User: The target is the plasmid stabilization system protein from Acidicapsa dinghuensis.
Target sequence: MRIRWLRQALRTLDEEATYIAADDKTAARLVVGRILEAVERLSEQPGAGRPGRVPGTRELVVRNTRYILPYRVRGDTIEILRVFHASRRPPKRW
Starting antibody, each chain numbered sequentially: VH: QVQLVESGGGVVKPGGSLRVSCVVSGFTLDYDRMHWVRQAPGKGLEWVSSINQDGDYKNYAESVKGRFTISRDNAKNSLYLQMNSLRAEDTAVYYCARVGFLEIRIQVLDPWGQGTLVTVSS VL: QAVVTQPPSVSGAPGQRVIISCTGSGSNIGDGYDVHWYQQLPGTAPKLLIYGDNKRPSGVPDRFSGSKSGTSASLAITGLQAEDEADYYCQSNESFTTWVFGGGTKLTVL

Here is the predicted structure of the unmutated complex.
């Protein structure tokens, strides 16, 4: 399946990576790499995430990080909605 | 300064095998995805294979699936491409390249190695 | 067939301006994915020339510039010099994990 990053997902990826890189650029690259790998694997297994806390979405836990990727399947495309830190309270909608 | 140096190219007969290597010097390869890209004489760039940072997620171009195996040894800062059942159309310069992150999410192939020539001929 | 297309060749005289086009679709450049350019001098490896549509790495002269509009991108080279004679490749994405290369453009300096 195809992967589409929504604009806000790209912004939150940038924000989280920038936050980590302020203290440790090596850690930031590792976390970004793990997030991108998780999305690649999702294209092979669109149902790999759990049912999302927001209706109509699913959530993928990114292994060895504190990040969750809320996403949805639209036709042949998986839309990545956010890069979201697992300790935060999710919004009413993405 | 990060450098990538390929080696192991040479002349091999059709149906033969060859392993090319890429040694990284400098810092950071343990955290980056790596690619093999080849260029047949007088032709454009052709992606061959990729491998993730842990070595457990690998991808191949259809033209090489089942014949080529990418691997890495992060402790030795090394990337490998095992090429089996070689064909004349596999003749190319083989480059290793790193997925670099410029400005966080901008993914480029940077740097590239100098390449190693593999010639498959009788 | 290349998903992203480039003219096979372009030429210009020293001091002139040339433009190399990179034409994609709504599923790559048109979805807002970045365009990167690589220069390959004769007998050498490709080298990053322009990244993020229009940004130059350290050491790349400002006579090289990039732009993107709609489903297409362009590399402009001004003040053309003999050493600019090379092959030029654009690259973009259809996802962060799906890489697409142009077929390459040979620049000849007359």
């Amino acid at each position: 399946m195809r992967i589409r990053w929504l604009r806000q997902a790209l912004r939150t990826l940038d924000e989280e990576a920038t936050y980590i890189a302020a203290d440790d650029k090596t850690a930031a690259r590792l976390v970004v790499g793990r997030i991108l790998e998780a999305v690649e694997r999702l294209s092979e297994q669109p149902g790999a995430g759990r049912p999302g806390r927001v209706p109509g979405t699913r959530e993928l836990v990114v292994r060895n990080t504190r990040y969750i990727l809320p996403y949805r399947v639209r036709g042949d495309t998986i839309e990545i909605l956010r890069v979201f830190h697992a300790s935060r309270r999710p919004p009413k909608r993405w | 300064q990060v450098q990538l140096v390929e080696s192991g190219g040479g002349v091999v007969k059709p149906g033969g095998s060859l392993r090319v290597s890429c040694v990284v010097s400098g810092f950071t390869l343990d955290y980056d995805r790596m690619h093999w890209v080849r260029q047949a004489p007088g032709k454009g760039l052709e992606w061959v294979s990729s491998i993730n940072q842990d070595g457990d997620y690998k991808n191949y171009a259809e033209s090489v699936k089942g014949r080529f195996t990418i691997s890495r040894d992060n402790a030795k800062n090394s990337l490998y491409l095992q090429m089996n059942s070689l064909r004349a159309e596999d003749t190319a310069v083989y480059y290793c390249a790193r997925v670099g992150f410029l400005e966080i999410r901008i993914q480029v192939l940077d740097p590239w190695g100098q390449g190693t020539l593999v010639t498959v001929s009788s | 067939q290349a998903v992203v297309t480039q003219p096979p060749s372009v030429s210009g005289a020293p001091g002139q301006r040339v433009i190399i086009s990179c034409t994609g679709s709504g599923s790559n450049i048109g979805d807002g994915y970045d365009v990167h350019w690589y220069q390959q001098l004769p007998g050498t490896a490709p080298k990053l020339l322009i990244y993020g549509d229009n940004k130059r790495p350290s050491g790349v002269p400002d006579r090289f510039s990039g732009s993107k509009s709609g489903t297409s991108a362009s590399l402009a080279i001004t003040g053309l010099q003999a050493e600019d004679e090379a092959d030029y490749y654009c690259q973009s994405n259809e996802s962060f994990t799906t890489w697409v290369f142009g077929g390459g453009t040979k620049l000849t300096v007359l």
Structures and outcomes alike are computed from predicted complexes scored at the binding interface, not measured. Characterise the binding outcome of heavy-chain Asn52Thr with heavy-chain Arg105Leu.

Reply: Impaired binding, by prediction, so the start stays the current lead. Heavy-chain Asn52, in CDR-H2, hydrogen-bonds to target Glu37 and packs against it. Heavy-chain Arg105, in CDR-H3, forms a salt bridge with target Asp14 and also touches Leu10. Neither replacement settles into a reliable position. Leucine cannot offer Asp14 a positive charge, which may explain part of the loss, but the edits are not separated.

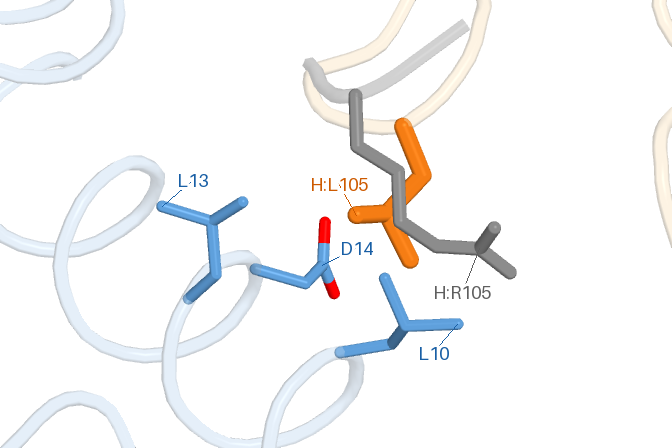
Heavy-chain Arg105Leu near target Leu10, Leu13 and Asp14, with the old side chain gray, the new one orange and target residues blue. Throughout, dashed lines are the polar contacts of just the one model drawn; a bond that most other predictions lack is treated as absent in the text.

User: If heavy-chain Asn52Leu and light-chain Tyr33Trp were made, would binding to the target suffer?

Reply: Yes, it is predicted to suffer, and the lead is unchanged. Asn52 again gives up its hydrogen bond to target Glu37, this time for a side chain that can form none. Light-chain Tyr33, in CDR-L1, only grazes target Ile3, so it has less to lose. The likelier culprit is therefore Asn52Leu, though this mutant cannot prove it, and neither new side chain is placed with confidence.

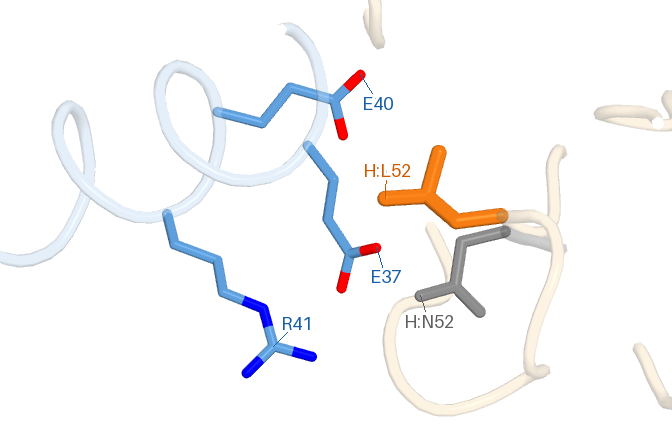
Heavy-chain Asn52Leu laid onto the earlier design's pose, with target Glu37, Glu40 and Arg41.

User: State how the heavy-chain Gly100Leu substitution alters the interaction between the binder and the target.

Reply: The interaction is enhanced, according to the prediction, and this mutant becomes the current lead. Gly100, in CDR-H3, has no steady target contact, and Leu100 makes only slight contact with target Arg29. Elsewhere, heavy-chain Gln53 now packs on target Leu30, while heavy-chain Tyr57 no longer packs on Glu44. The added side chain may help by filling space at the edge of the interface, but these small changes don't fully account for the gain.

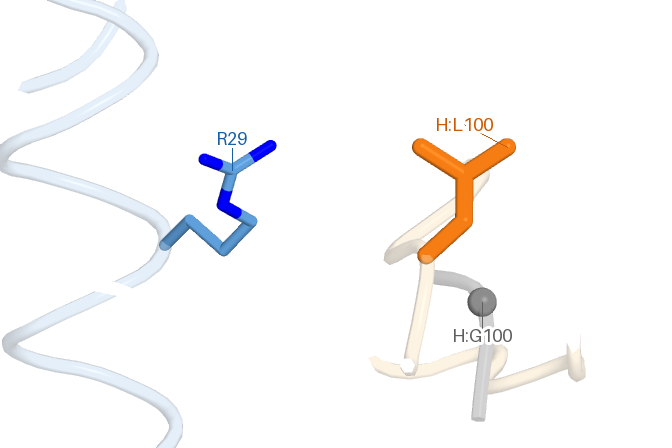
Heavy-chain Gly100Leu beside target Arg29.

User: What do heavy-chain Phe101Leu and light-chain Thr97Ser, made together, do to affinity for the target?

Reply: They raise it, in the model's estimate, and both are carried forward. In CDR-H3, Phe101 packs on target Arg29, Val32 and Leu36; the smaller Leu101 keeps only Val32. In CDR-L3, Thr97 hydrogen-bonds to target Glu40 and packs on it, whereas Ser97 hydrogen-bonds to Glu44. Heavy-chain Gln107 also gains packing on Leu36. The direct contacts shrink overall, so they do not explain the improvement, and neither edit can claim it alone.

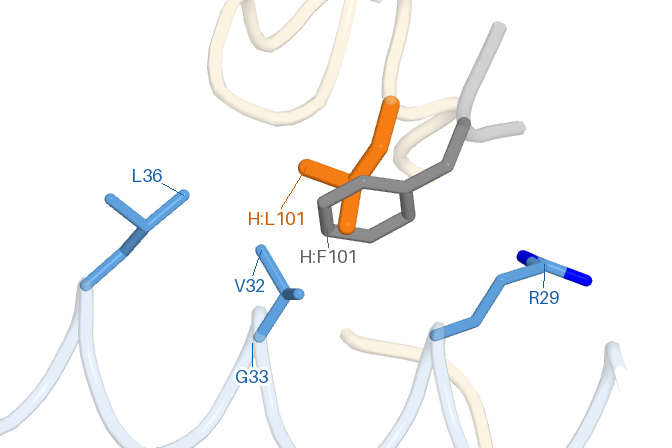
Heavy-chain Phe101Leu with target Arg29, Val32, Gly33 and Leu36.

User: Characterise the binding outcome of heavy-chain Asp54Asn plus heavy-chain Arg98His.

Reply: Severely impaired binding is predicted, and the lead stands. Asp54, in CDR-H2, has a salt bridge with target Arg34 and a hydrogen bond to Asn64. Asparagine is similar in size but uncharged, so it cannot keep that salt bridge, a probable part of the damage. Arg98, in CDR-H3, sits near the like-charged target Arg29, so its replacement is harder to blame. Neither new residue has a trustworthy position, and the pair is not separated.

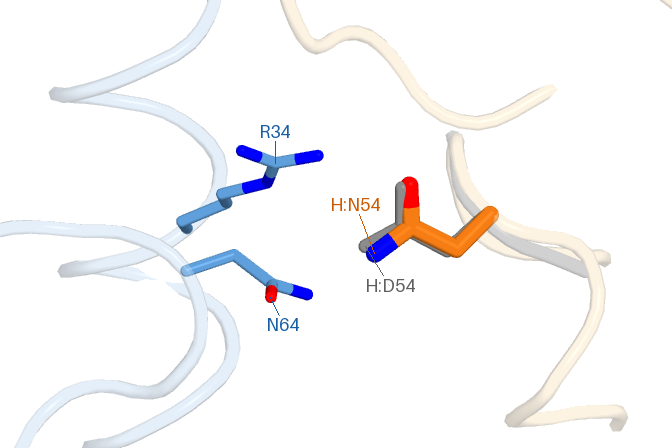
Heavy-chain Asp54Asn laid onto the earlier design's pose, with target Arg34 and Asn64.

User: If light-chain Ser97Phe were made by itself, would binding to the target suffer?

Reply: Yes, the prediction is weaker binding, and Ser97 stays. Its hydrogen bond to target Glu44 gives way to Phe97 packing on Glu40. Other contacts rearrange: heavy-chain Arg105 gains a salt bridge with Asp14 but leaves Leu36, and heavy-chain Ile104 loses Leu13 and Val32. With a single edit, the loss belongs to this position. A bulky, nonpolar ring probably suits these glutamates less well than a small hydroxyl.

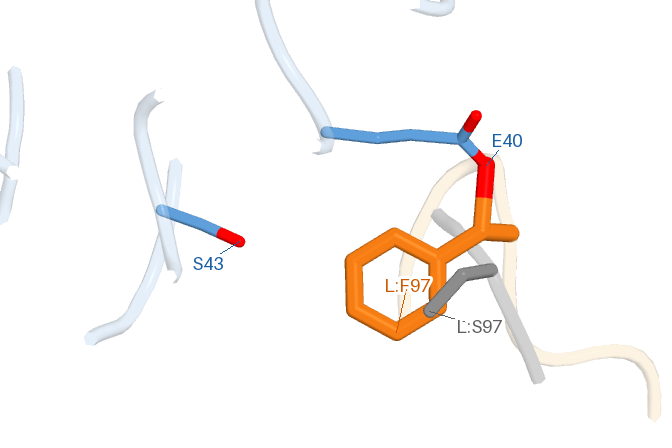
Light-chain Ser97Phe, with the old binder laid onto the new pose, near target Glu40 and Ser43.

User: State how heavy-chain Asp32Arg and heavy-chain Asp56Gln together alter the interaction.

Reply: The interaction is greatly diminished in the prediction, and neither edit is kept. Asp32, in CDR-H1, pairs with target Arg29. Asp56, in CDR-H2, forms salt bridges with target Arg41 and Arg63, despite lying near the like-charged Glu37. Arg32 would place positive charge near Arg29, and Gln56 has no charge for its two arginines. Both are plausible causes, but the new side chains have no dependable placement and the mutant does not apportion blame.

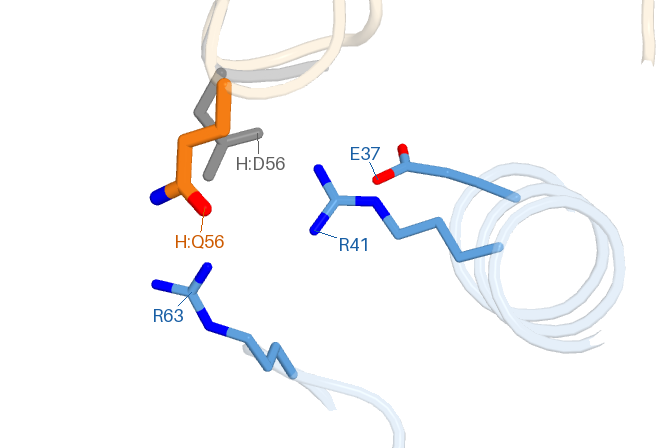
Heavy-chain Asp56Gln laid onto the earlier design's pose, with target Glu37, Arg41 and Arg63.

User: What does combining heavy-chain Leu101Arg with heavy-chain Arg105Ser do to affinity for the target?

Reply: It reduces it sharply, as modelled, so the current lead holds. Leu101 packs on target Val32, and Arg105 lies along Leu10 and Leu36. The edits put a charge where there was a nonpolar side chain and a short polar one where there was a long, charged one. Poorer packing is a reasonable inference, but the new CDR-H3 contacts cannot be read reliably, nor can the two effects be told apart.

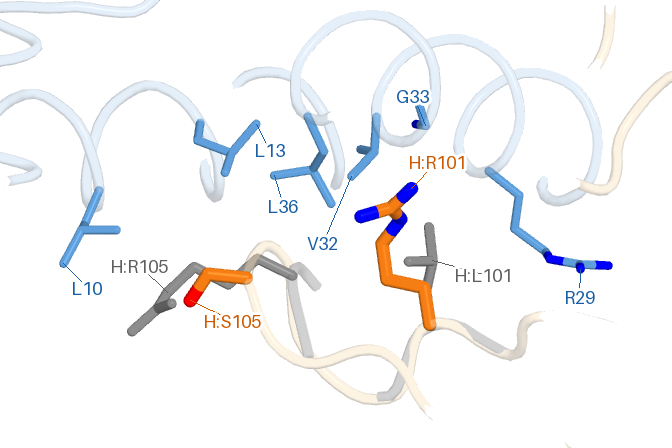
Heavy-chain Leu101Arg and Arg105Ser laid onto the earlier design's pose, with target Leu10, Leu13, Arg29, Val32, Gly33 and Leu36.

User: Characterise the binding outcome of heavy-chain Arg105Met on its own.

Reply: Badly impaired binding is expected, and Arg105 remains. Yet Met105 packs on more of the target: Trp5, Leu10, Leu13 and Leu36, against Leu10 and Leu36 for arginine. Meanwhile, light-chain Ser97 loses its hydrogen bond to Glu44. So extra nonpolar contact does not rescue this position. The missing positive charge may matter, since Asp14 is close by, although the current lead shows no salt bridge there.

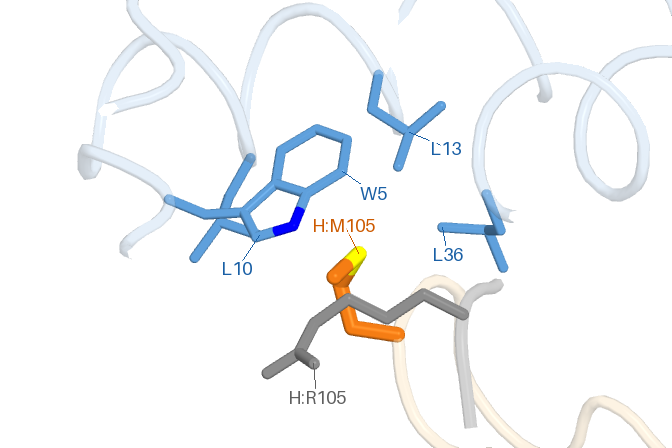
Heavy-chain Arg105Met with target Trp5, Leu10, Leu13 and Leu36.

User: If heavy-chain Gln53Glu and heavy-chain Gln107Ser were made, would binding suffer?

Reply: Yes, heavily, the prediction says, and the lead is retained. Gln53, in CDR-H2, packs on target Leu30; Gln107, in CDR-H3, packs on Leu36. Glutamate brings a charge to a nonpolar neighbor, while serine is too short to cover as much surface. Either could contribute, but neither replacement is confidently positioned and the edits were not tried singly.

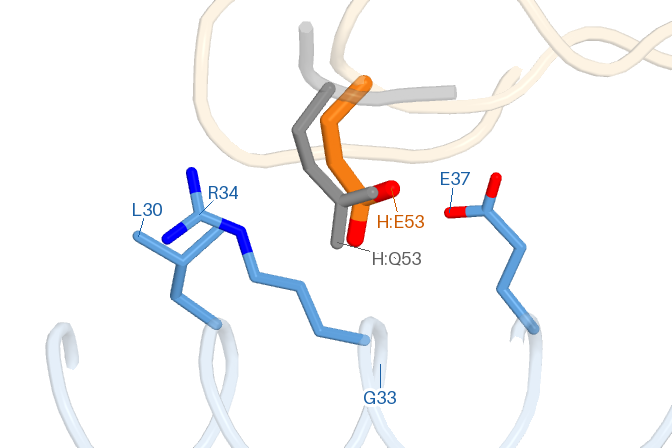
Heavy-chain Gln53Glu near target Leu30, Gly33, Arg34 and Glu37.

User: State how heavy-chain Leu101Lys and light-chain Phe96Thr together alter the interaction.

Reply: It is much diminished, by prediction, and both original residues stay. Leu101 packs on target Val32, and light-chain Phe96, in CDR-L3, covers Ile3, Glu40 and Ser43. Lysine puts a charge beside the valine, and threonine is far smaller than the phenylalanine it replaces. Lost nonpolar cover is the likely theme, without a way to say which edit costs more. The modelled positions of both newcomers are uncertain.

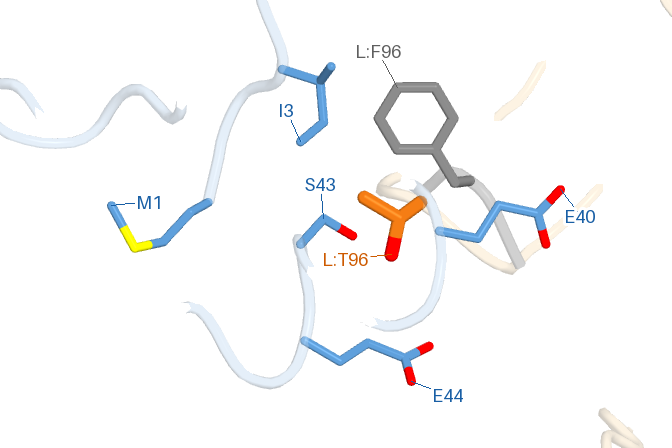
Light-chain Phe96Thr laid onto the earlier design's pose, with target Met1, Ile3, Ser43, Glu40 and Glu44.

User: What does heavy-chain Ile104Pro alone do to affinity for the target?

Reply: It lowers it a great deal, in the prediction, and Ile104 is kept. This CDR-H3 isoleucine packs on target Leu13, Ala17 and Val32. Proline is smaller and more rigid, so it probably cannot fill the same space or let the loop adopt the same shape. Its own position is not predicted confidently, but the loss can be assigned to this edit.

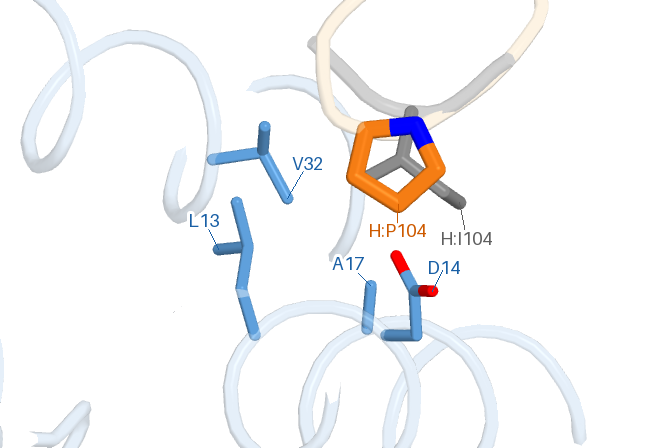
Heavy-chain Ile104Pro near target Leu13, Asp14, Ala17 and Val32.

User: Characterise the binding outcome of heavy-chain Gln107Pro with light-chain Thr98Arg.

Reply: Improved binding is predicted, and the pair joins the current lead. Pro107 gives up packing on target Leu36, while light-chain Arg98, previously a threonine without steady contact, lightly touches Glu40. Nearby, heavy-chain Arg33 moves its salt bridge from Glu40 to Glu37, Tyr57 gains a hydrogen bond to Glu40, and the backbone of Leu101 gains one to Arg29. Heavy-chain Asp32 loses its salt bridge with Arg29. Positive charge near the target's glutamates may help, but the edits are not separated.

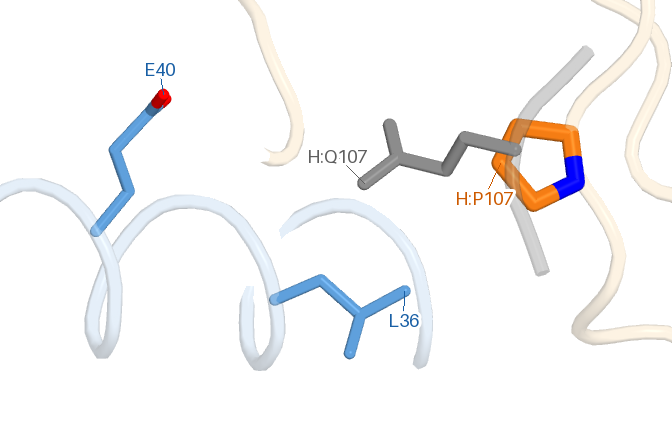
Heavy-chain Gln107Pro with target Leu36 and Glu40.

User: If heavy-chain Asp32Asn and light-chain Trp99Val were made, would binding suffer?

Reply: No, it is predicted to improve, and this mutant takes over as the current lead. Neither position has steady target contact before or after, as Asp32 had already lost its link to Arg29. The contacts therefore do not explain the gain, and it cannot be assigned to either edit.

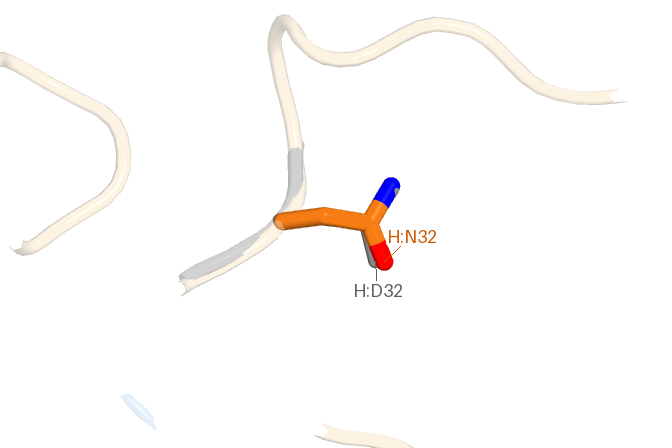
Heavy-chain Asp32Asn, with no target residue close enough to be drawn.

User: State how heavy-chain Ile104Pro, now paired with light-chain Ser97Thr, alters the interaction.

Reply: The prediction shows it greatly diminished, so the lead remains. Ile104 now packs on target Ala21, Lys25, Ala28 and Arg29. Ser97 hydrogen-bonds to Glu40 through both its side chain and its backbone. Proline again probably fills the space poorly, as it did alone. Threonine's share is unknown, and neither new residue is reliably placed.

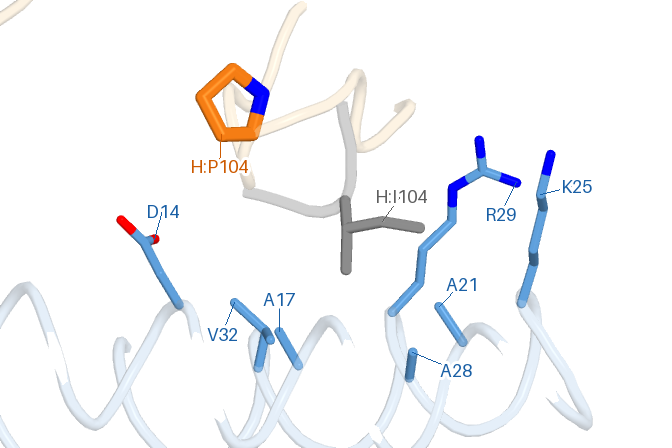
Heavy-chain Ile104Pro laid onto the earlier design's pose, with target Asp14, Ala17, Ala21, Lys25, Ala28, Arg29 and Val32.

User: What does heavy-chain Ile104Pro do to affinity when light-chain Asp31Ser accompanies it?

Reply: It cuts it drastically, in the model, and neither edit is adopted. The whole predicted pose shifts, and Pro104 keeps no steady target contact. Light-chain residue 31, in CDR-L1, has none before or after. The loss of isoleucine's packing is the more likely cause, in keeping with the single edit.

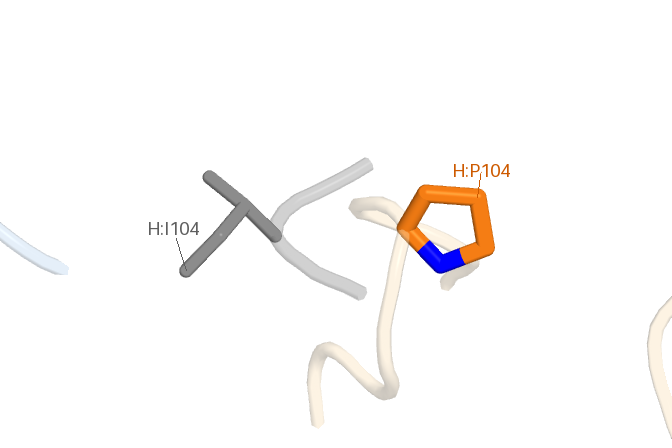
Heavy-chain Ile104Pro, with the old binder laid onto the new pose and no target residue close enough to be drawn.

User: Characterise the binding outcome of heavy-chain Tyr57Leu plus heavy-chain Arg105Tyr.

Reply: Strongly impaired binding is predicted, and the lead is unchanged. Tyr57, in CDR-H2, packs on target Glu37, Glu40, Arg41 and Glu44 and hydrogen-bonds to Glu40 and Glu44; leucine cannot make those hydrogen bonds. Arg105 has its salt bridge with Asp14, which an uncharged tyrosine cannot replace. Both losses probably count, but they are not separated, and the new placements are unreliable.

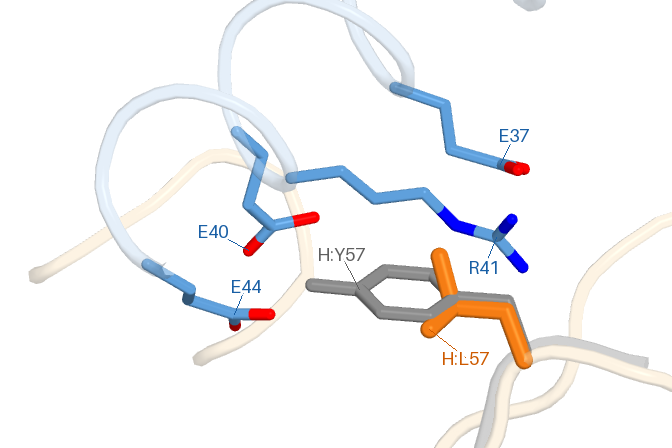
Heavy-chain Tyr57Leu laid onto the earlier design's pose, with target Glu37, Glu40, Arg41 and Glu44.

User: Which design is best overall, and what does this target want from a binder?

Reply: The best is the mutant that added heavy-chain Asp32Asn and light-chain Trp99Val, predicted to be far better than the start.
Final sequence: VH: QVQLVESGGGVVKPGGSLRVSCVVSGFTLDYNRMHWVRQAPGKGLEWVSSINQDGDYKNYAESVKGRFTISRDNAKNSLYLQMNSLRAEDTAVYYCARVLLLEIRIPVLDPWGQGTLVTVSS VL: QAVVTQPPSVSGAPGQRVIISCTGSGSNIGDGYDVHWYQQLPGTAPKLLIYGDNKRPSGVPDRFSGSKSGTSASLAITGLQAEDEADYYCQSNESFSRVVFGGGTKLTVL

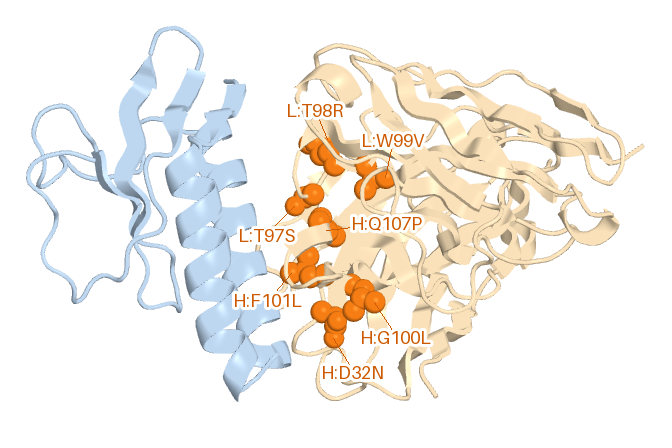
The whole final complex, target pale blue and binder pale orange, with side chains that differ from the start as orange spheres.

The predictions favor matching the charges on the target's helices. In CDR-H2, keep acids at heavy-chain 54 and 56 for target Arg34, Arg41 and Arg63, Asn52 for Glu37, and Tyr57 for the glutamates at 40 and 44. Heavy-chain Arg33 serves Glu37. Arg105 suits Asp14: leucine, serine, methionine and tyrosine all fared worse there, methionine even when tried alone.

Between these polar contacts, the predictions favor nonpolar side chains of the right shape. Heavy-chain Leu101 covers Arg29 and Val32, and its arginine and lysine mutants lost, though always with a partner edit. Ile104 should not become proline, which failed alone and in both pairs. Light-chain Phe96 offers broad cover, while position 97 favors a small serine over phenylalanine; the case against threonine is less certain, because it was only tested alongside other edits.

The evidence at heavy-chain 52, 53, 54, 56 and 57 also comes only from paired edits, so those lessons are tentative. The gains at heavy-chain 32 and 107 and light-chain 98 and 99 are shared within their pairs, and contacts explain them poorly.